# Side-chain replacements in an antibody Fv modelled against arsenate reductase

The target is an arsenate reductase from Mortierellaceae, possibly a single domain of the protein. The site is a largely helical surface with adjoining loops. All structures are computed, so every effect on binding is a prediction rather than a measurement.

Target sequence: MKPPMITIYHNPRSAVSREALRLLKQASTHQVFRVDLVQNITESPTAAQVTAICGYLGKGVPERGARMLLVPEARMAHTVAQAIEAIQADPTFLKKPLLVNWVQSRAVIADPPYIVKDFVKGVGLKAGNQ

Starting Fv: VH: DVQLQESGPSLVKPSQTLSLTCSVTGDSVTSDAWSWIRKFPGNRLEYMGYVSRSGRTNYNPSLKSRISITRDTSKNQYYLDLNSVTTEDTATYYCANFYNDYWGQGTLVTVSA VL: DIVLTQSPATLSVTPGNSVSLSCRASQSVLNLLHWYQQKSHESPRLLIKYASERLSGIPSRFRGRGRGTRFRLSINSVETEDFGMYFCQQRFDFPRTFGGGTKLEIK

Modelled complex:
């Protein structure tokens, strides 16, 4: 089995995002999981990925996830479709740092950064779950 | 409100570069993302690409490296350059905003020897 | 590229009758499907955004519905100014793509 992977959409110019990344990498040295670092500000999740992330962030309420996913400057976006188009129009509308565990269908905005510690709990544990 | 107007030559020779200007009034060229769309004879529409609010571009792969979309904030204009044209590039060219709710009038460009 | 297939290619209708135009996507586009009208020698005019939301100034006889891969545009009691071309457009994935169009013409 391949190690689980956590994707981080990172803003290198943000102190919050740099701290979140540091905590995530620190956890990956003690737990068996990989970090997929997305730090190119022009690289955005696809429409299918945004759809999934909205579901994850919103805990099954995708419109809540869409509002959580976007910076305040994109305030007119209330639906998943509007969030997809907002990010296409301007990739900087994606709120960062964003952590996604695609296998577990979980996502979080890691602001404040210590949220990373809760997000990684149990990630990379092998069979035996406890 | 927002108004868009295309300008440029109506006739271009094969192998040359097709260059068009879109003049934007009623809004700043930096406040939206801006598109080029063309309509071929026979009513087929093709989305050519756009320049984002940040100045980044996204181009239809069908045009590969032949297309360039740029803008000039001081003139409140944005531009289409399409290199190495052939007769198959004969079309009506439209500028439009990102959400395609504002369109220019269109300009017919014929590519002919 | 997401392919949009519009049918029929041509609709002939007497004013006062109602019509329905079809647009089918090769994969789900959620509700990121938009409808345009284009009359001869004019630029396209956006009628319906997000599958069902009429733009301001668009008559209520235009109604859109659908989600995923199957979409329809209905025109109740067609008026003479409604004749022309109708295109669907998806904005789910780049490049944005248009359907091949339906020509609405007088019978």
């Amino acid at each position: 089995m391949k190690p689980p992977m956590i994707t981080i959409y990172h803003n290198p110019r943000s102190a919050v995002s740099r701290e979140a990344l540091r905590l995530l990498k620190q956890a990956s040295t003690h737990q068996v999981f990989r970090v997929d670092l997305v730090q190119n500000i022009t690289e955005s999740p696809t429409a299918a990925q945004v759809t999934a992330i909205c579901g994850y962030l919103g805990k099954g309420v995708p419109e809540r996830g869409a509002r959580m996913l976007l910076v305040p400057e994109a305030r007119m976006a209330h639906t998943v479709a509007q969030a997809i188009e907002a990010i296409q129009a301007d990739p900087t509308f994606l709120k960062k740092p964003l952590l996604v565990n695609w296998v577990q269908s979980r996502a979080v905005i890691a602001d404040p950064p210590y949220i990373v510690k809760d997000f990684v709990k149990g990630v990379g544990l092998k069979a035996g779950n406890q | 409100d927002v108004q868009l107007q295309e300008s440029g030559p109506s006739l271009v020779k094969p192998s040359q570069t097709l260059s068009l200007t879109c003049s934007v009034t009623g809004d700043s060229v930096t406040s939206d993302a801006w598109s080029w769309i063309r309509k071929f004879p026979g009513n087929r529409l093709e989305y050519m690409g756009y320049v984002s609010r940040s100045g980044r571009t996204n181009y239809n792969p069908s045009l590969k490296s032949r297309i360039s979309i740029t803008r000039d904030t001081s003139k409140n204009q944005y531009y289409l350059d399409l290199n190495s044209v052939t007769t198959e590039d004969t079309a009506t060219y439209y500028c439009a905003n990102f959400y395609n709710d504002y369109w220019g009038q269109g300009t017919l460009v014929t590519v002919s020897a | 590229d997401i392919v949009l297939t519009q049918s029929p290619a041509t609709l002939s209708v007497t004013p006062g009758n109602s019509v329905s135009l079809s647009c089918r996507a090769s994969q789900s586009v959620l509700n990121l499907l938009h409808w345009y009208q284009q009359k001869s020698h004019e630029s396209p005019r956006l009628l319906i955004k997000y599958a069902s939301e009429r733009l301001s100034g668009i008559p209520s006889r235009f109604r859109g519905r659908g989600r995923g891969t199957r979409f329809r545009l209905s025109i109740n009691s067609v008026e003479t100014e409604d004749f022309g071309m109708y295109f669907c457009q998806q904005r789910f994935d780049f490049p944005r793509t248009f359907g091949g169009g339906t020509k609405l013409e007088i019978k």

Heavy- and light-chain residues carry the prefixes H: and L:, target residues carry none, and numbering is sequential along each chain. Initially, the light chain covers Ala47, Ala81, Gln82 and Ile84, the heavy chain reaches Thr42, Ala89 and Phe93, and both meet Glu85 and Gln88. Each mutant is built on and compared with the working design, the best so far.

## 1. H:Phe98Gln

With H:Phe98Gln, predicted affinity falls below that of the working design. In CDR-H3, the phenylalanine packs against Gln88 and Ala89. Glutamine keeps the Ala89 contact and hydrogen-bonds to the Glu85 backbone, while L:Arg96 gains a bond to Gln88. These polar gains apparently cannot repay the lost aromatic packing, and phenylalanine stays.

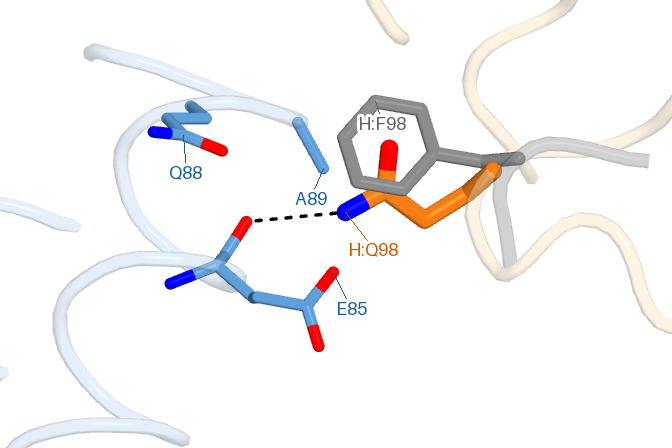
H:Phe98Gln beside Glu85, Gln88 and Ala89, with the old side chain gray, the new one orange and target residues blue. Throughout, dashed lines are the polar contacts of just the one model drawn; the text counts only contacts that most of the models share.

## 2. H:Phe98Asp + L:Tyr50Pro

If H:Phe98Asp + L:Tyr50Pro is introduced, the predicted result is severe impairment. No reliable binding geometry emerges. The pair removes the ring over Gln88 and Ala89, along with a CDR-L2 tyrosine that lies against Ala81, Gln82 and Glu85 and hydrogen-bonds to the last. Either loss could be responsible, as could an acid placed near Glu85.

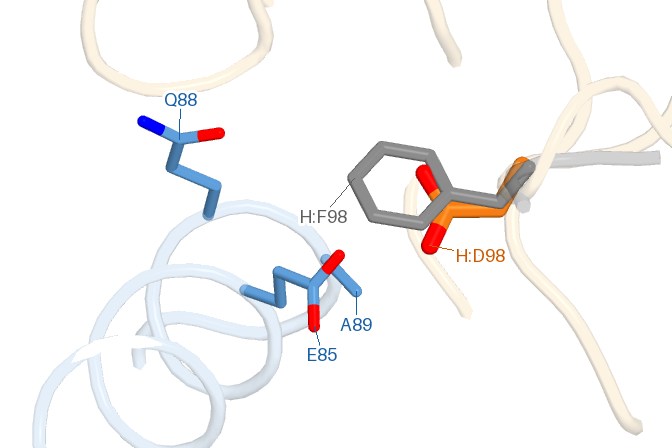
H:Phe98Asp with Glu85, Gln88 and Ala89.

## 3. L:Leu32Ile

Modelled binding under L:Leu32Ile is impaired. Both isomers contact Ala81, Ile84 and Glu85 from CDR-L1, so the contacts do not explain the difference. Isoleucine branches closer to the backbone and may fit less comfortably. Leucine is retained.

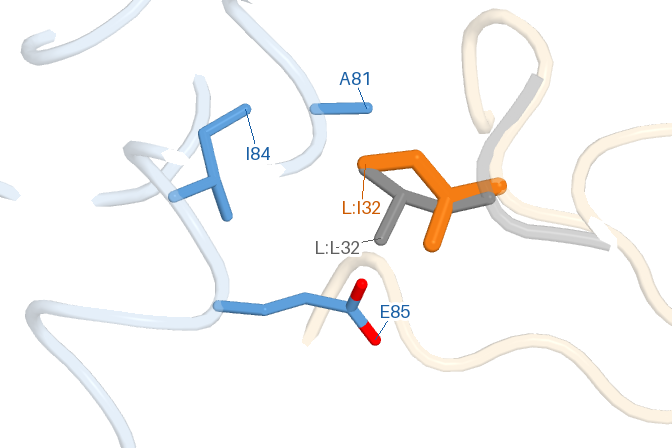
L:Leu32Ile against Ala81, Ile84 and Glu85.

## 4. H:Arg53Ile + H:Arg56Lys

H:Arg53Ile + H:Arg56Lys essentially leaves predicted binding as it was. In CDR-H2, isoleucine keeps the arginine's contact with Phe93, adds Asp90 and forms a backbone-to-backbone hydrogen bond with Ala89. Lysine still rests on Thr42 and also bonds to its backbone. The extra contacts bring no evident advantage, and neither replacement is adopted.

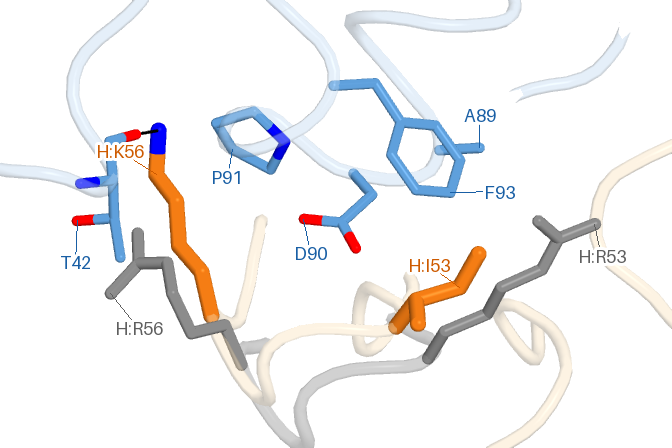
H:Arg53Ile + H:Arg56Lys near Thr42, Ala89, Asp90 and Phe93.

## 5. L:Phe92Tyr

Versus the working design, the L:Phe92Tyr mutant is predicted to bind about equally well. Either ring in this CDR-L3 position covers Ala47 and Ile84, and the backbone bond to Gln88 persists, although H:Arg56 loses contact with Thr42. The added hydroxyl finds no steady partner, and phenylalanine remains.

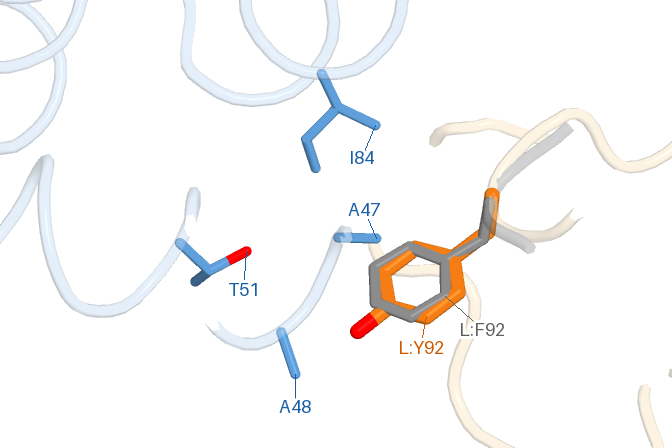
L:Phe92Tyr with Ala47, Ala48, Thr51 and Ile84.

## 6. L:Leu32Trp

L:Leu32Trp is a large predicted loss for binding. The complex can no longer be modelled with confidence, plausibly because the indole is too bulky for leucine's place against Ala81, Ile84 and Glu85. Together with the isoleucine result, this suggests a position sensitive to both size and shape.

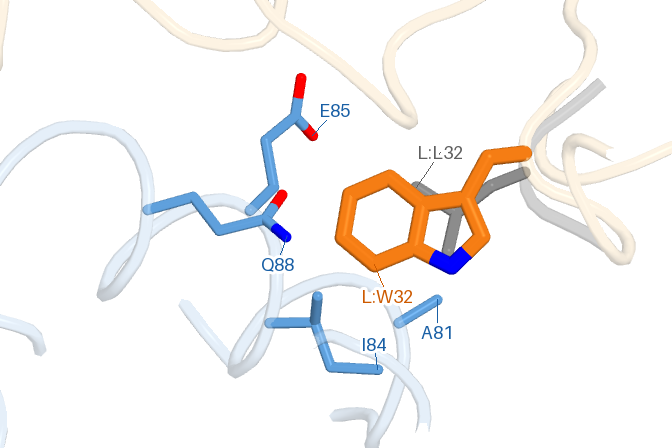
L:Leu32Trp beside Ala81, Ile84, Glu85 and Gln88.

## 7. L:Phe92Trp + L:Phe94Pro

With L:Phe92Trp + L:Phe94Pro, predicted affinity improves. Tryptophan preserves the Ala47, Ile84 and Gln88 interactions and extends to Ala48. Proline grazes Gln88, whereas the phenylalanine it replaces has no steady target contact. Elsewhere, L:His34 gains a hydrogen bond to Glu85 and H:Arg56 leaves Thr42. Broader nonpolar coverage or a stiffer CDR-L3 could contribute, but the two cannot be separated. Both replacements enter the working design.

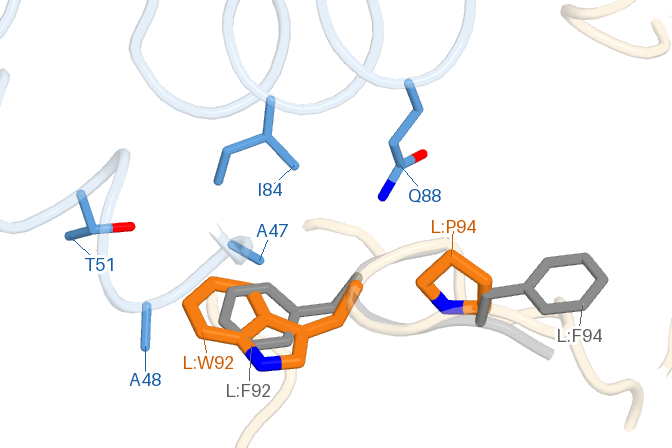
L:Phe92Trp + L:Phe94Pro near Ala47, Ala48, Ile84 and Gln88.

## 8. H:Arg56Lys + L:Asp93Asn

If H:Arg56Lys + L:Asp93Asn is introduced, little change in binding is expected. The arginine now lies against Ile41, and lysine trades that contact for Thr42. In CDR-L3, asparagine only brushes Ala47, where aspartate has no lasting contact. Little surface seems to be gained, and the pair is set aside.

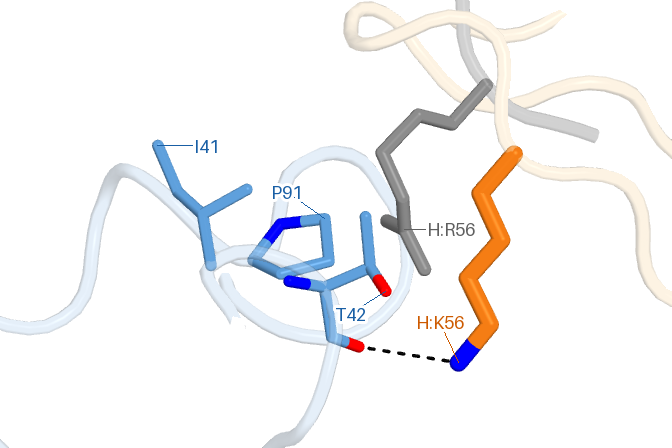
H:Arg56Lys beside Ile41, Thr42 and Pro91.

## 9. H:Arg56His

Predicted binding under H:Arg56His is improved. Histidine contacts Ile41 and Thr42 together, where arginine reaches only Ile41. A compact ring probably settles on this uncharged stretch of loop better than a long, flexible cation. This isolated replacement is carried forward.

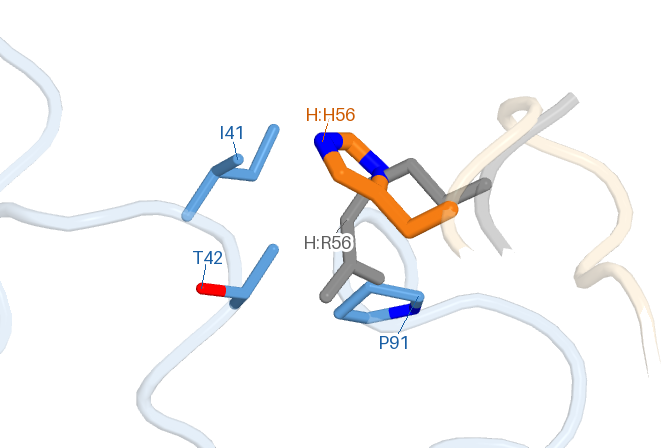
H:Arg56His with Ile41, Thr42 and Pro91.

## 10. H:His56Phe + L:Trp92Tyr

H:His56Phe + L:Trp92Tyr leaves computed binding much as it was. Phenylalanine adds Pro91 to the Ile41 and Thr42 contacts, while tyrosine exchanges packing against Ala48 for a bond to its backbone. H:Ser54 bonds to Asp90, L:Asp93 bonds to the Ala47 backbone and L:Pro94 closes on Gln88, but L:His34 releases Glu85. Gains and losses may cancel, and the working design stands.

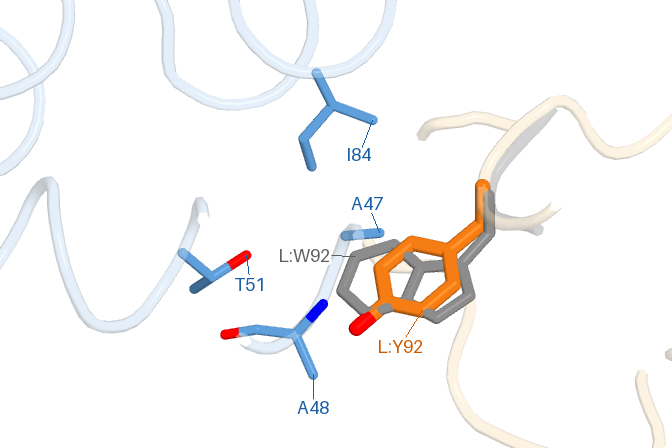
L:Trp92Tyr against Ala47, Ala48, Thr51 and Ile84.

## 11. H:Ala33Ile + L:Tyr50Asp

Versus the working design, the H:Ala33Ile + L:Tyr50Asp mutant is predicted to be a far weaker binder. It has no dependable modelled placement. Isoleucine could crowd Ala89, which the CDR-H1 alanine already touches. Aspartate removes the ring from Ala81 and Gln82 and may repel Glu85, the tyrosine's hydrogen-bond partner. Neither explanation is tested alone, and both replacements are dropped.

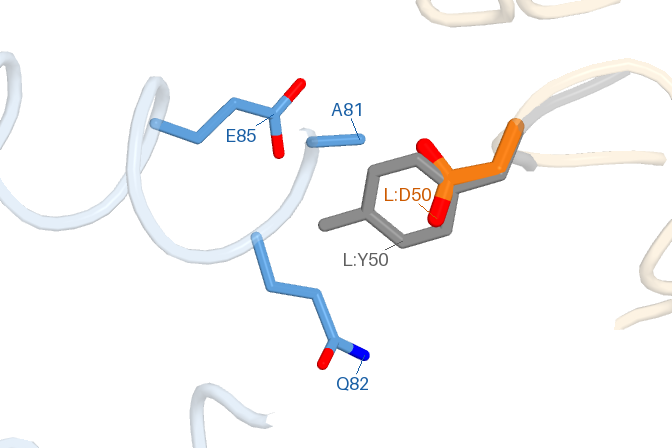
L:Tyr50Asp near Ala81, Gln82 and Glu85, with the mutant superposed on the earlier design's pose.

## 12. H:Tyr50Phe + L:Tyr50Trp

H:Tyr50Phe + L:Tyr50Trp is a predicted loss for binding. In CDR-H2, phenylalanine still lies against Gln88 but lacks the hydroxyl that bonds to its backbone. Tryptophan keeps the Ala81 and Gln82 contacts and a hydrogen bond to Glu85, yet neither it nor L:Leu32 now packs against that glutamate. Either change could loosen the hold on the helix, and both tyrosines stay.

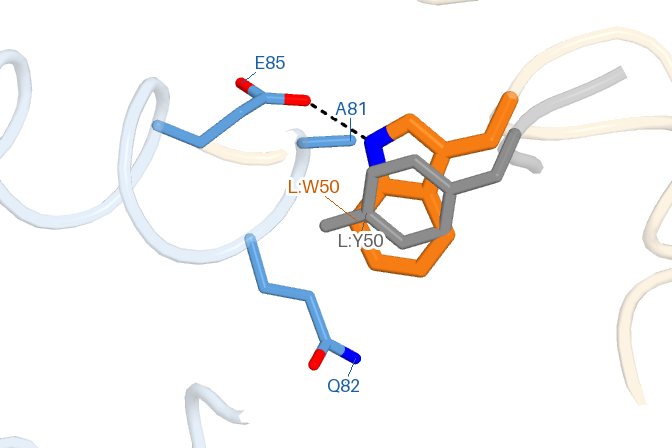
L:Tyr50Trp with Ala81, Gln82 and Glu85.

## 13. H:Ser52Asp + H:Phe98Trp

With H:Ser52Asp + H:Phe98Trp, predicted affinity is roughly retained. Aspartate rests on Ala89, replacing serine's glancing contacts with Gln88, Ala89 and Pro91. Tryptophan covers Glu85, Gln88 and Ala89, as phenylalanine now does, and adds a bond to the Glu85 backbone.

H:Ser54, L:Asp93 and L:Pro94 make the same gains as in mutant 10, while the bonds from L:His34 to Glu85 and from the L:Arg91 backbone to Gln88 disappear. A larger aromatic thus seems tolerated at H:98, but the pair is not adopted.

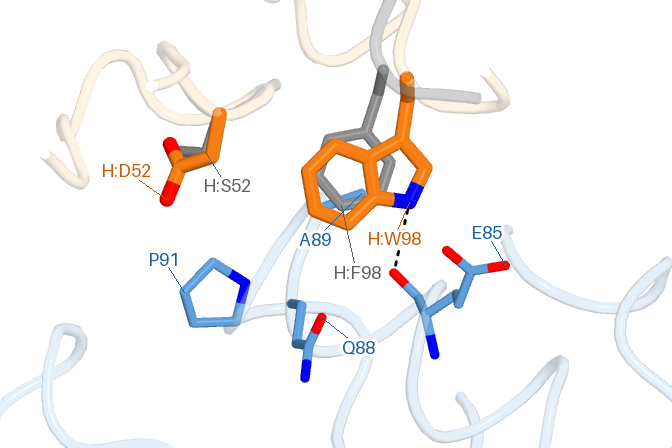
H:Ser52Asp + H:Phe98Trp near Glu85, Gln88, Ala89 and Pro91.

## 14. H:Arg53Phe + H:His56Phe

If H:Arg53Phe + H:His56Phe is introduced, the predicted result is improvement. H:Phe53 gives up arginine's salt bridge to Asp90 and backbone bond to Ala89, but packs against Ala89, Asp90 and Phe93 and bonds to Asp90 through its own backbone. H:Phe56 again adds Pro91 to Ile41 and Thr42. H:Ser52 and the H:Ser54 backbone gain bonds to Asp90, while H:Ala33 loses Ala89 and H:Phe98 loses Glu85.

The rings plausibly seat CDR-H2 on nonpolar surface while the serines satisfy the acid. Neither replacement is isolated, and both are carried forward.

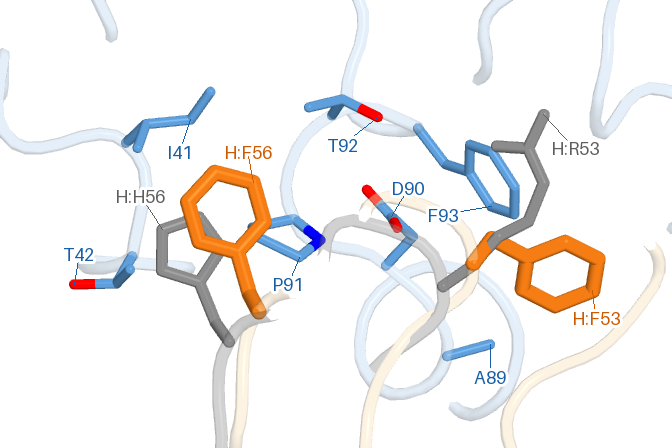
H:Arg53Phe + H:His56Phe with Ile41, Thr42, Ala89, Asp90, Pro91 and Phe93.

## 15. H:Tyr50Phe + H:Ser54Gly

Modelled binding under H:Tyr50Phe + H:Ser54Gly is impaired. Phenylalanine loses the bond to the Gln88 backbone and only skims Gln88 and Ala89. Glycine keeps the backbone bond to Asp90 but cannot supply serine's side-chain bond. Both hydroxyls may matter, though their shares are unresolved, and the pair is rejected.

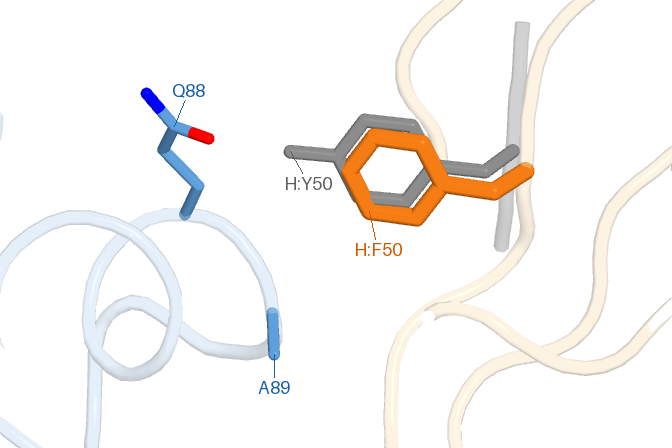
H:Tyr50Phe beside Gln88 and Ala89.

## What the target favors

The best design overall is mutant 14, which differs from the start by H:Arg53Phe + H:Arg56Phe + L:Phe92Trp + L:Phe94Pro. Its interface is confidently modelled, and its predicted binding is far stronger than that of the starting Fv.

Final Fv: VH: DVQLQESGPSLVKPSQTLSLTCSVTGDSVTSDAWSWIRKFPGNRLEYMGYVSFSGFTNYNPSLKSRISITRDTSKNQYYLDLNSVTTEDTATYYCANFYNDYWGQGTLVTVSA VL: DIVLTQSPATLSVTPGNSVSLSCRASQSVLNLLHWYQQKSHESPRLLIKYASERLSGIPSRFRGRGRGTRFRLSINSVETEDFGMYFCQQRWDPPRTFGGGTKLEIK

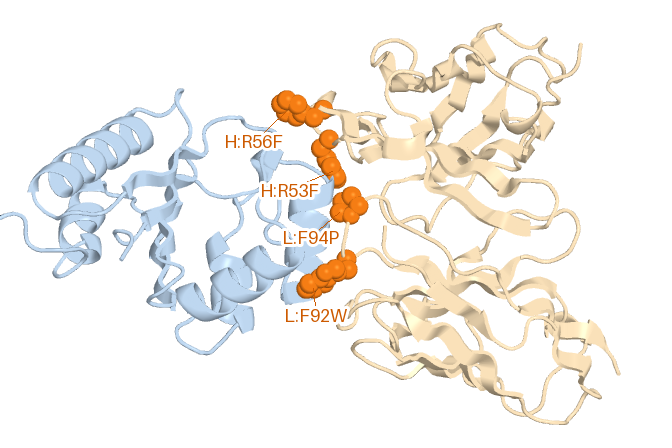
The final complex, with the target pale blue, the binder pale orange and side chains that differ from the start as orange spheres.

The predictions favor a polar core framed by aromatic packing. Glu85 takes a salt bridge from L:Arg91 and hydrogen bonds from L:His34 and L:Tyr50. Gln88 is held by H:Tyr50 and the backbones of L:Arg91 and L:Trp92, while Asp90 pairs with the small hydroxyl side chains at H:52 and H:54.

Around these, the models favor aromatics at H:98 over Gln88 and Ala89, at L:92 over Ala47, Ala48 and Ile84, and at H:56 over Ile41 and Thr42. H:Phe53 against Phe93 and L:Pro94 have support only as members of pairs.

The predictions argue against isoleucine or tryptophan in place of L:Leu32, and against glutamine at H:98. Both Tyr50 residues are best kept, since every mutant altering either fares worse, albeit always with a second replacement. Acids near Glu85 are similarly suspect, and extra hydrogen bonds appear to be a poor substitute for well-fitted packing.